Substitutions in a minibinder against bacterial inorganic triphosphatase

Target sequence: MAREIERKFLVTGEEWKKLADKQIHFAQGYLNDIQQPGSKSSVRIRIEGEQANINIKSLEIGLSRDEYEYPVDLDDAKKMLKTLCVGPVIEKIRYYVTFESHIWEIDVFLGDNEGLIVAEVELASEDEALQLPDWAAKEVTEIPRYYNISLSQRPYCNWSDDEKDN

Starting binder sequence: RKTYTKKELKWYYNLFKNYFKDPSSLKPGEITGRDLFQLVMYLHEHADDEDDDEDETEEERKERKELHRLAMRIFVRVIDR

A model of the two together, with the target as the first chain:
């Protein structure tokens, strides 16, 4: 079983942008309400730069790795995101920054989530040593509101001042 | 808003701990995505150790914090990704 361990941090300053290797524009939304009782799958449209896909994934917790991903025509994906999503579309620019042998993904959110900047790093294990760059601020790994499902139901523009200040 | 007893939290802790050791220990559908979302919201809201009326041992506190970590890992894998 593959293990996926990620840590999530707020970001301070603008200095990290000079270090970015590339940036990609993302837009994504769900075609179904995955919190609806009885739902067994999520159906997601995602645009990554000039490419788009539909992703269908099992929501059942267990051994299942039922995930299906297919390319979708970009113009069709744009129309689906405009008209068929349940909840807000999540839009962001993802910057890729390498620091001390780890690749950091820094998401600058747009639209209804404008003002939110979150960095992620994937680790091989929970005890892997991680050197934090100067621009990595408060760790928010265990705070649900910073995750896509929460943002798709309550975007950053609807957060309280306390939630935004952390 | 759903709340949990100490026995329920211990049950989830053992269940998720066993799941990461052996994924077959959890039958598909035994825990729904909705159940998991409710649990992670509860654990975040009650992460503060300073509740005056909470009669919690040090071992129970460690288990609750570890449960929070484990539940978030599953949440990210299944619901968010």
């Amino acid at each position: 079983m593959a293990r996926e361990i990620e840590r999530k941090f707020l970001v301070t300053g603008e200095e990290w942008k000079k270090l970015a290797d590339k940036q990609i524009h993302f837009a994504q939304g769900y075609l179904n309400d995955i919190q609806q009782p009885g739902s067994k799958s999520s159906v997601r449209i995602r645009i990554e730069g000039e490419q788009a896909n539909i992703n269908i994934k099992s929501l059942e917790i267990g051994l299942s790795r039922d995930e299906y991903e297919y390319p979708v025509d970009l113009d069709d994906a744009k129309k689906m995101l405009k008209t068929l999503c349940v909840g807000p579309v999540i839009e962001k620019i993802r910057y890729y920054v390498t620091f001390e042998s780890h690749i950091w993904e820094i998401d600058v959110f747009l639209g209804d989530n404008e003002g939110l900047i979150v960095a992620e790093v994937e680790l091989a294990s929970e005890d892997e040593a991680l050197q934090l760059p100067d621009w990595a601020a408060k760790e928010v790994t265990e705070i649900p509101r910073y995750y896509n499902i929460s943002l798709s139901q309550r975007p950053y523009c609807n957060w309280s001042d306390d939630e935004k200040d952390n | 808003r759903k709340t949990y007893t100490k026995k329920e939290l211990k049950w989830y802790y053992n269940l998720f701990k066993n799941y990461f050791k052996d994924p077959s220990s959890l039958k598909p559908g035994e825990i729904t995505g909705r159940d998991l979302f409710q649990l992670v919201m509860y654990l975040h809201e009650h992460a503060d150790d300073e509740d005056d009326d909470e009669d919690e041992t040090e071992e129970e506190r460690k288990e609750r914090k570890e449960l929070h970590r484990l539940a978030m890992r599953i949440f990210v894998r299944v619901i968010d990704r």

All structures and binding outcomes here are computed predictions, not measurements.

Q: Binder Leu26 (loop) touches target Ile61, Phe37 (helix 2) touches target Gln35, and Asp80 (helix 3) hydrogen-bonds to the target backbone at Asn148 and Ile149. Is the L26V, F37L, D80N design worth pursuing?

A: Not for binding, which is predicted to be about unchanged, so the starting design remains the current lead. These contacts all survive, suggesting that the backbone bonds need no charge at position 80.

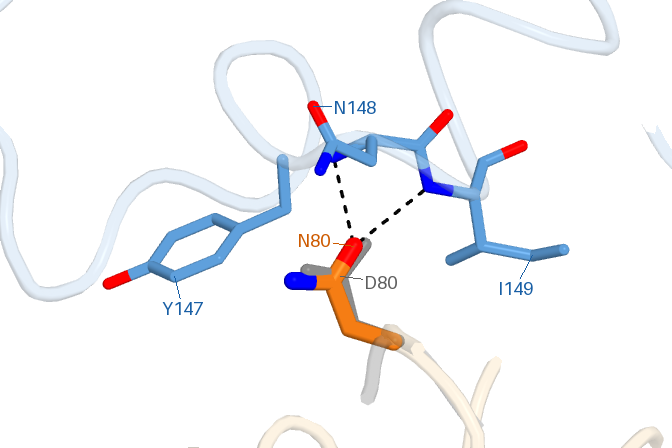
D80N beside target Tyr147, Asn148 and Ile149, with the old side chain gray, the new one orange and target residues blue. Only one of the repeated predictions is pictured each time, with dashes for its possible hydrogen bonds; only those that persist from model to model count as bonds in the text.

Q: Binder Val40 (helix 2) rests on target Pro144, and Arg77 (helix 3) grazes target Arg3 and Lys57. With V40P and R77H, would this become a poorer binder?

A: No, a far better one in the prediction, and it becomes the current lead. Both new residues make only light contact, but binder Tyr19 shifts its hydrogen bond to the backbone of target Ile61, and binder Leu36 reaches target Leu59. Proline may reshape helix 2, or histidine may ease repulsion from the target's positive charges; their effects cannot be separated.

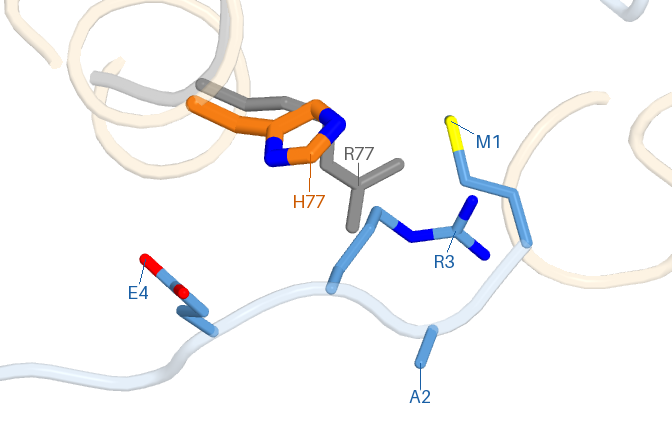
R77H near target Met1, Arg3 and Glu4.

Q: In binder helix 2, Phe37 touches target Gln35, Ile149, Ser150 and Gln153, and Met41 touches target Pro144. Ile79 (helix 3) meets target Ile34 and Ile149. Do F37Y, M41Q and I79M improve binding, or are they a liability?

A: Neither; they are modelled as neutral and left behind. Tyr37 adds target Ile34, Gln41 hydrogen-bonds to target Ser150, and Met79 adds target Leu59. Extra contacts need not bring a gain.

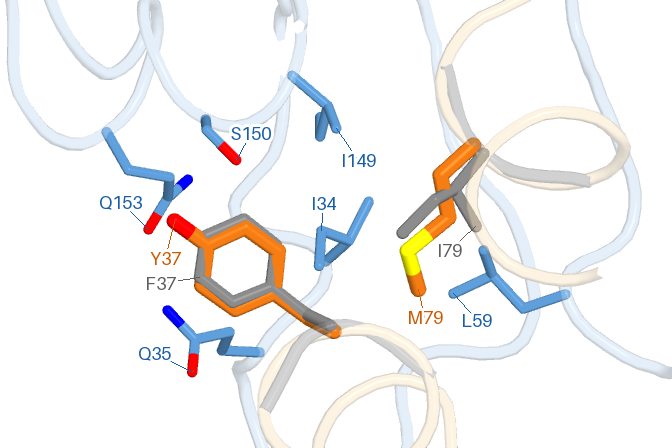
F37Y and I79M among target Ile34, Gln35, Leu59 and Ile149.

Q: In binder helix 3, Arg69 forms a salt bridge with target Glu126, His77 grazes target Glu4 and its neighbors, and Val78 touches target Leu59, Ile61 and Arg65. Should I expect R69L, H77N and V78L to change binding?

A: Expect it to stay intact, and the current lead stands. Leu69 trades the salt bridge for contact with target Glu142, and Asn77 stays peripheral. Leu78 still covers target Ile61, probably preserving the hydrophobic fit.

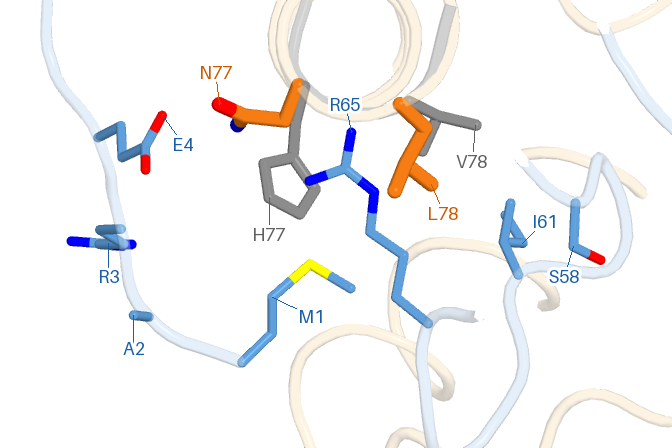
V78L and H77N near target Glu4, Ile61 and Arg65.

Q: Binder Phe20 (helix 1) lies against target Arg3, and Arg69 pairs with target Glu126. Should the F20V, R69Q design bind worse than the current lead?

A: No, it is predicted to bind about the same. Val20 has no stable partner and Gln69 only brushes target Glu142, so both original contacts appear dispensable.

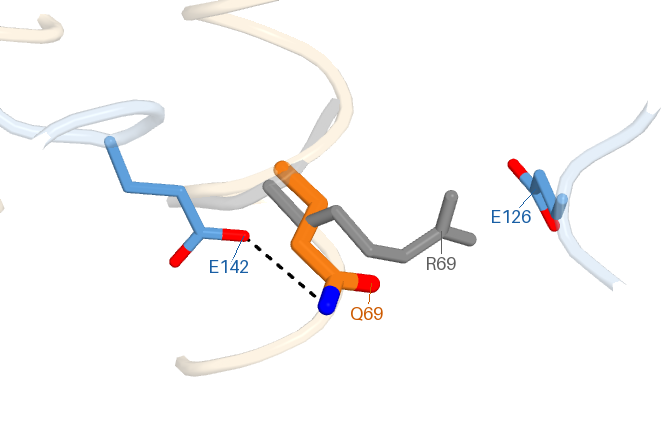
R69Q near target Glu126 and Glu142.

Q: Binder Pro23 (loop) skims target Arg3, Gly62 and Leu63, while Met41 touches target Pro144. Is the P23E, M41Y design worth pursuing?

A: Not for computed binding, which hardly moves. Glu23 remains marginal, while Tyr41 adds target Arg145 and a hydrogen bond to target Ser150. Both positions seem tolerant.

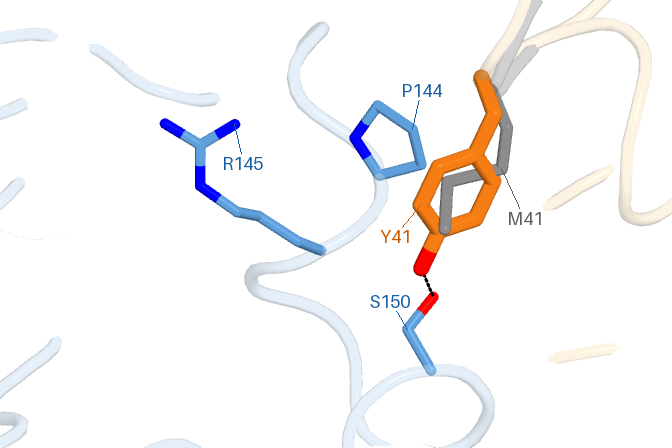
M41Y beside target Pro144, Arg145 and Ser150.

Q: Binder Pro23 skims target Leu63, His68 (helix 3) hydrogen-bonds to the backbone of target Glu142, and Val78 covers target Leu59 and Ile61. With P23I, H68Y and V78S, would this become a poorer binder?

A: Yes, a far poorer one in the prediction. Ile23 touches target Leu63 and Tyr68 keeps the hydrogen bond, but Ser78 makes only glancing contact, and the salt bridges to target Glu126 disappear. A hydroxyl beside hydrophobic residues is a plausible cause, though not an isolated one.

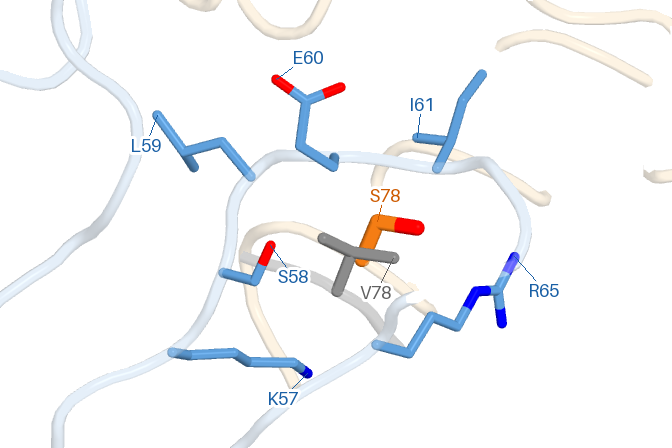
V78S near target Leu59, Ile61 and Arg65.

Q: Binder Val78 covers target Leu59 and Ile61, and the terminal Arg81 bonds through its backbone to target Arg44 and Lys57. Do V78A and R81E improve binding, or are they a liability?

A: Neither; the pair is modelled as neutral. Glu81 makes backbone bonds to target Arg46 and Asn148, despite lying near the like-charged target Glu67. Ala78 loses close contact much as serine did, so polarity may matter more than size there, unless Glu81 compensates.

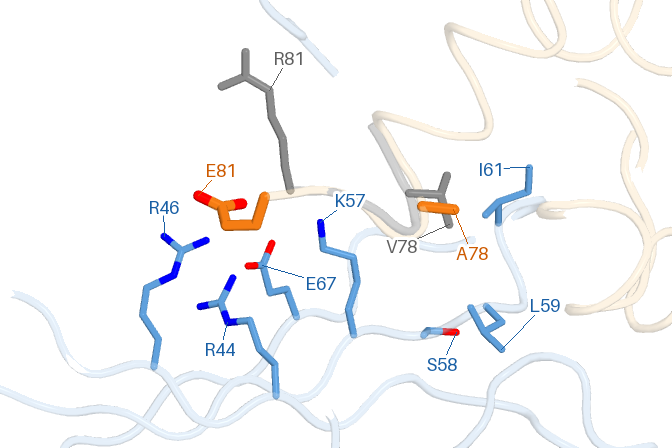
R81E and V78A near target Arg44, Arg46, Ile61 and Glu67.

Q: Binder Phe20 touches target Arg3, Ser24 (loop) touches target Leu63, and Gly33 (helix 2) sits just off target Ile34 and Leu59. Should I expect F20E, S24V and G33M to change binding?

A: Yes, expect a large change for the worse. Glu20 has no stable partner, and Val24 keeps the old contact. Met33 presses on target Leu59, while binder Leu36 loses that residue and binder Tyr19 loses its hydrogen bond. Crowding where glycine left room may be responsible.

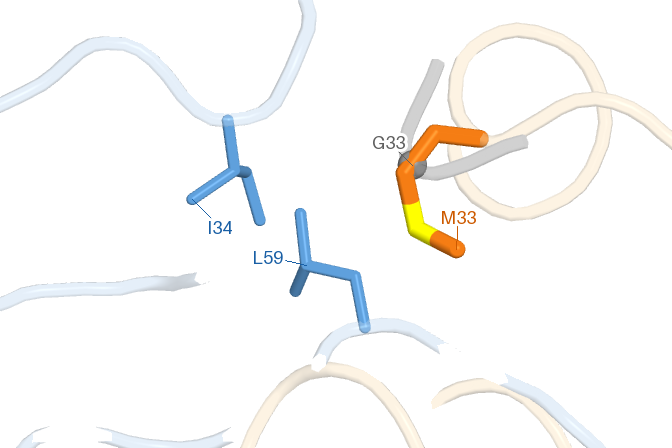
G33M beside target Ile34 and Leu59.

Q: Binder Phe37 spans target Gln35, Ile149, Ser150 and Gln153, and neighboring Gln38 hydrogen-bonds to target Gln35. Should the F37N, Q38E design bind worse than the current lead?

A: Yes, it is predicted to bind worse. Asn37 touches target Ile34 and bonds to target Gln153 but gives up the ring's broad coverage, and Glu38 loses its hydrogen bond. Either loss could matter.

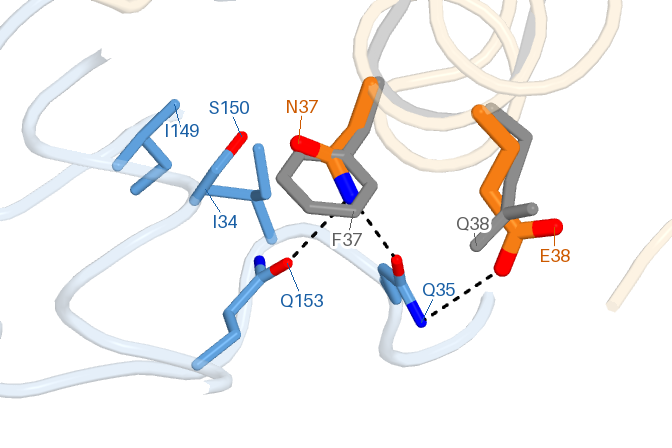
F37N and Q38E near target Ile34, Gln35 and Gln153.

Q: Binder Phe16 and Tyr19 (helix 1) and Leu26 all gather around target Ile61, with Tyr19 bonding to its backbone. Is the F16D, Y19E, L26A design worth pursuing?

A: No, predicted binding is far worse. The binder cannot be placed reliably, so its new contacts are unknown. Two acids and a small alanine probably dismantle the hydrophobic cradle for target Ile61.

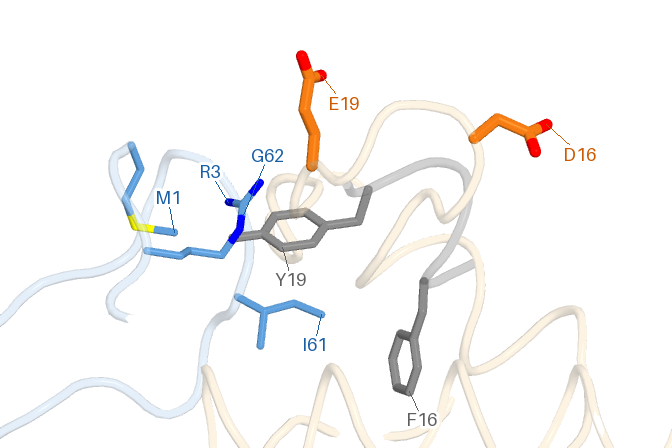
Y19E and F16D, overlaid on the earlier design's pose, near target Ile61 and Gly62.

Q: Binder Phe37 covers the patch around target Ile149, His77 grazes target Arg65, and Val78 touches target Leu59, Ile61 and Arg65. With F37L, H77R and V78N, would this become a poorer binder?

A: Yes, a poorer one in the prediction. Leu37 keeps most partners, Arg77 lies against the like-charged target Arg65, and Asn78 leaves target Leu59 and Ile61. Polarity at 78 is again suspect, as is the restored arginine.

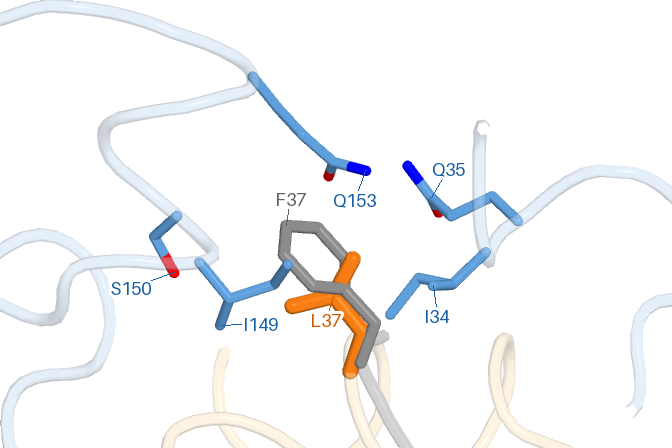
F37L near target Gln35, Ile149 and Gln153.

Q: Binder Phe37 covers that same patch, and Met72 (helix 3) spans target Glu142, Pro144 and Tyr147. Do F37Y and M72L improve binding, or are they a liability?

A: They are modelled as a large liability. Tyr37 keeps its partners, but Leu72 and binder Phe75 both lose target Pro144. Since F37Y was tolerated earlier, the likelier cause is branched leucine lacking methionine's flexible reach.

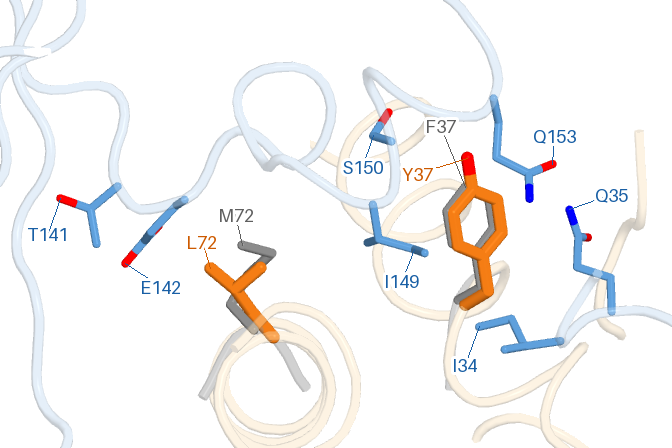
F37Y and M72L near target Gln35, Glu142 and Ile149.

Q: Binder Leu36 (helix 2) touches target Leu59 and Ile61, and Ile74 (helix 3) also touches target Ile61. Should I expect L36W and I74L to change binding?

A: Yes, expect it to become far worse. Both keep their partners, and Trp36 even bonds to the backbone of target Leu59, but binder Tyr19 loses its hydrogen bond and binder helix 2 sheds other contacts. The altered shapes may distort a snug cradle.

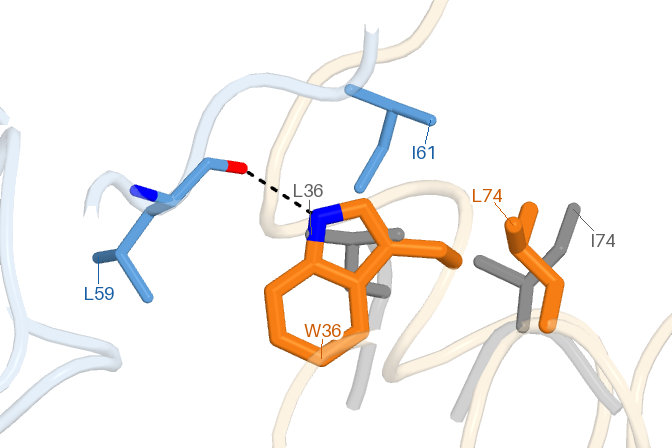
L36W and I74L around target Leu59 and Ile61.

Q: Binder Gly29 (loop) makes a backbone hydrogen bond to target Glu60, and Ile79 touches target Ile34 and Ile149. Should the G29H, I79S design bind worse than the current lead?

A: Yes, it is predicted to bind worse. His29 still bonds to target Glu60 and adds target Lys40, but Ser79 loses target Ile34, and binder Val78 leaves target Ile61. Lost hydrophobic contact may outweigh a new salt bridge from binder Asp80 to target Arg44.

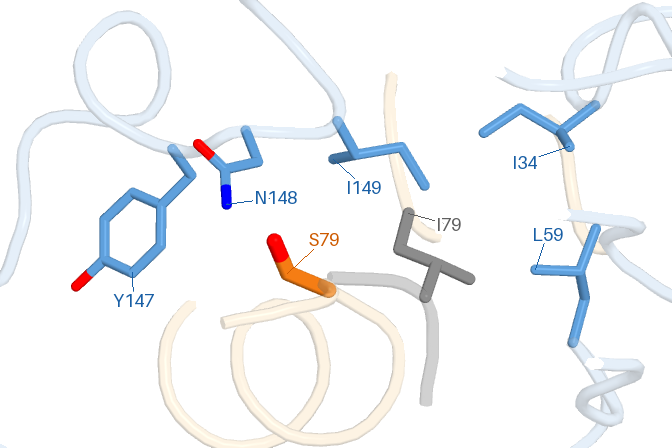
I79S near target Ile34, Tyr147 and Ile149.

Q: In binder helix 2, Phe37 covers the patch around target Ile149, Met41 touches target Pro144, and His44 touches target Ile143 and Pro144. Is the F37Y, M41Q, H44S design worth pursuing?

A: Yes, it is predicted to bind better and becomes the current lead. Tyr37 adds target Ile34, Gln41 bonds to target Ser150, and Ser44 keeps only target Pro144. F37Y and M41Q were neutral alongside I79M, so the difference lies in gaining Ser44, keeping Ile79, or both. A smaller residue at 44 may let the helix settle.

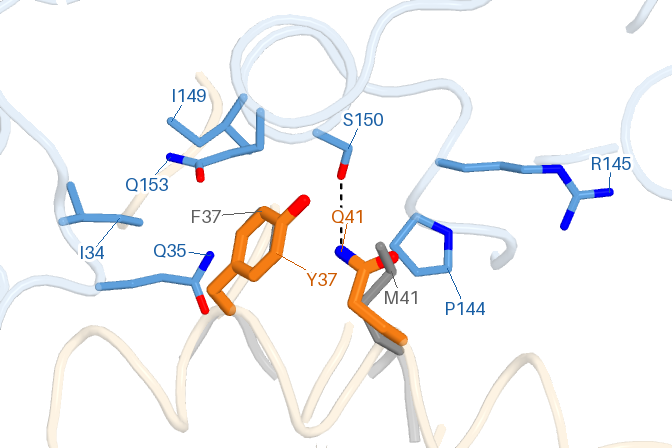
F37Y and M41Q near target Ile34, Pro144 and Ser150.

This is the best design overall, predicted to bind far better than the start. It carries F37Y, V40P, M41Q, H44S and R77H.

Final binder sequence: RKTYTKKELKWYYNLFKNYFKDPSSLKPGEITGRDLYQLPQYLSEHADDEDDDEDETEEERKERKELHRLAMRIFVHVIDR

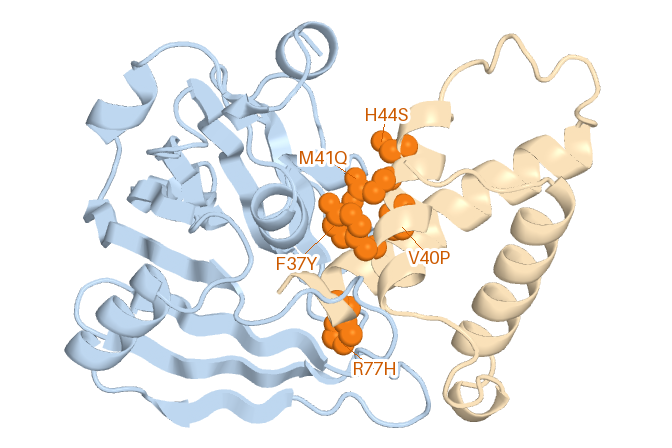
The final complex, with the target pale blue, the binder pale orange and the changed side chains as orange spheres.

The predictions favor a close hydrophobic fit around target Leu59 and Ile61, supplied by binder Phe16, Tyr19, Leu26, Leu36, Ile74 and a nonpolar residue at 78. Against target Pro144, Tyr147 and Ile149, they favor binder Met72, Phe75 and a hydrophobic residue at 79, with an aromatic ring at 37 reaching target Gln35. Binder Pro40 with His77, and Gln41 with Ser44, belong to the winning combinations, though none has individual credit. Binder positions 20, 23, 69 and 81 appear more forgiving.

The predictions argue against acids in the cradle for target Ile61, polar residues at binder positions 78 and 79, extra bulk at 33 and 36, and leucine at 72, although each was tried only alongside other substitutions.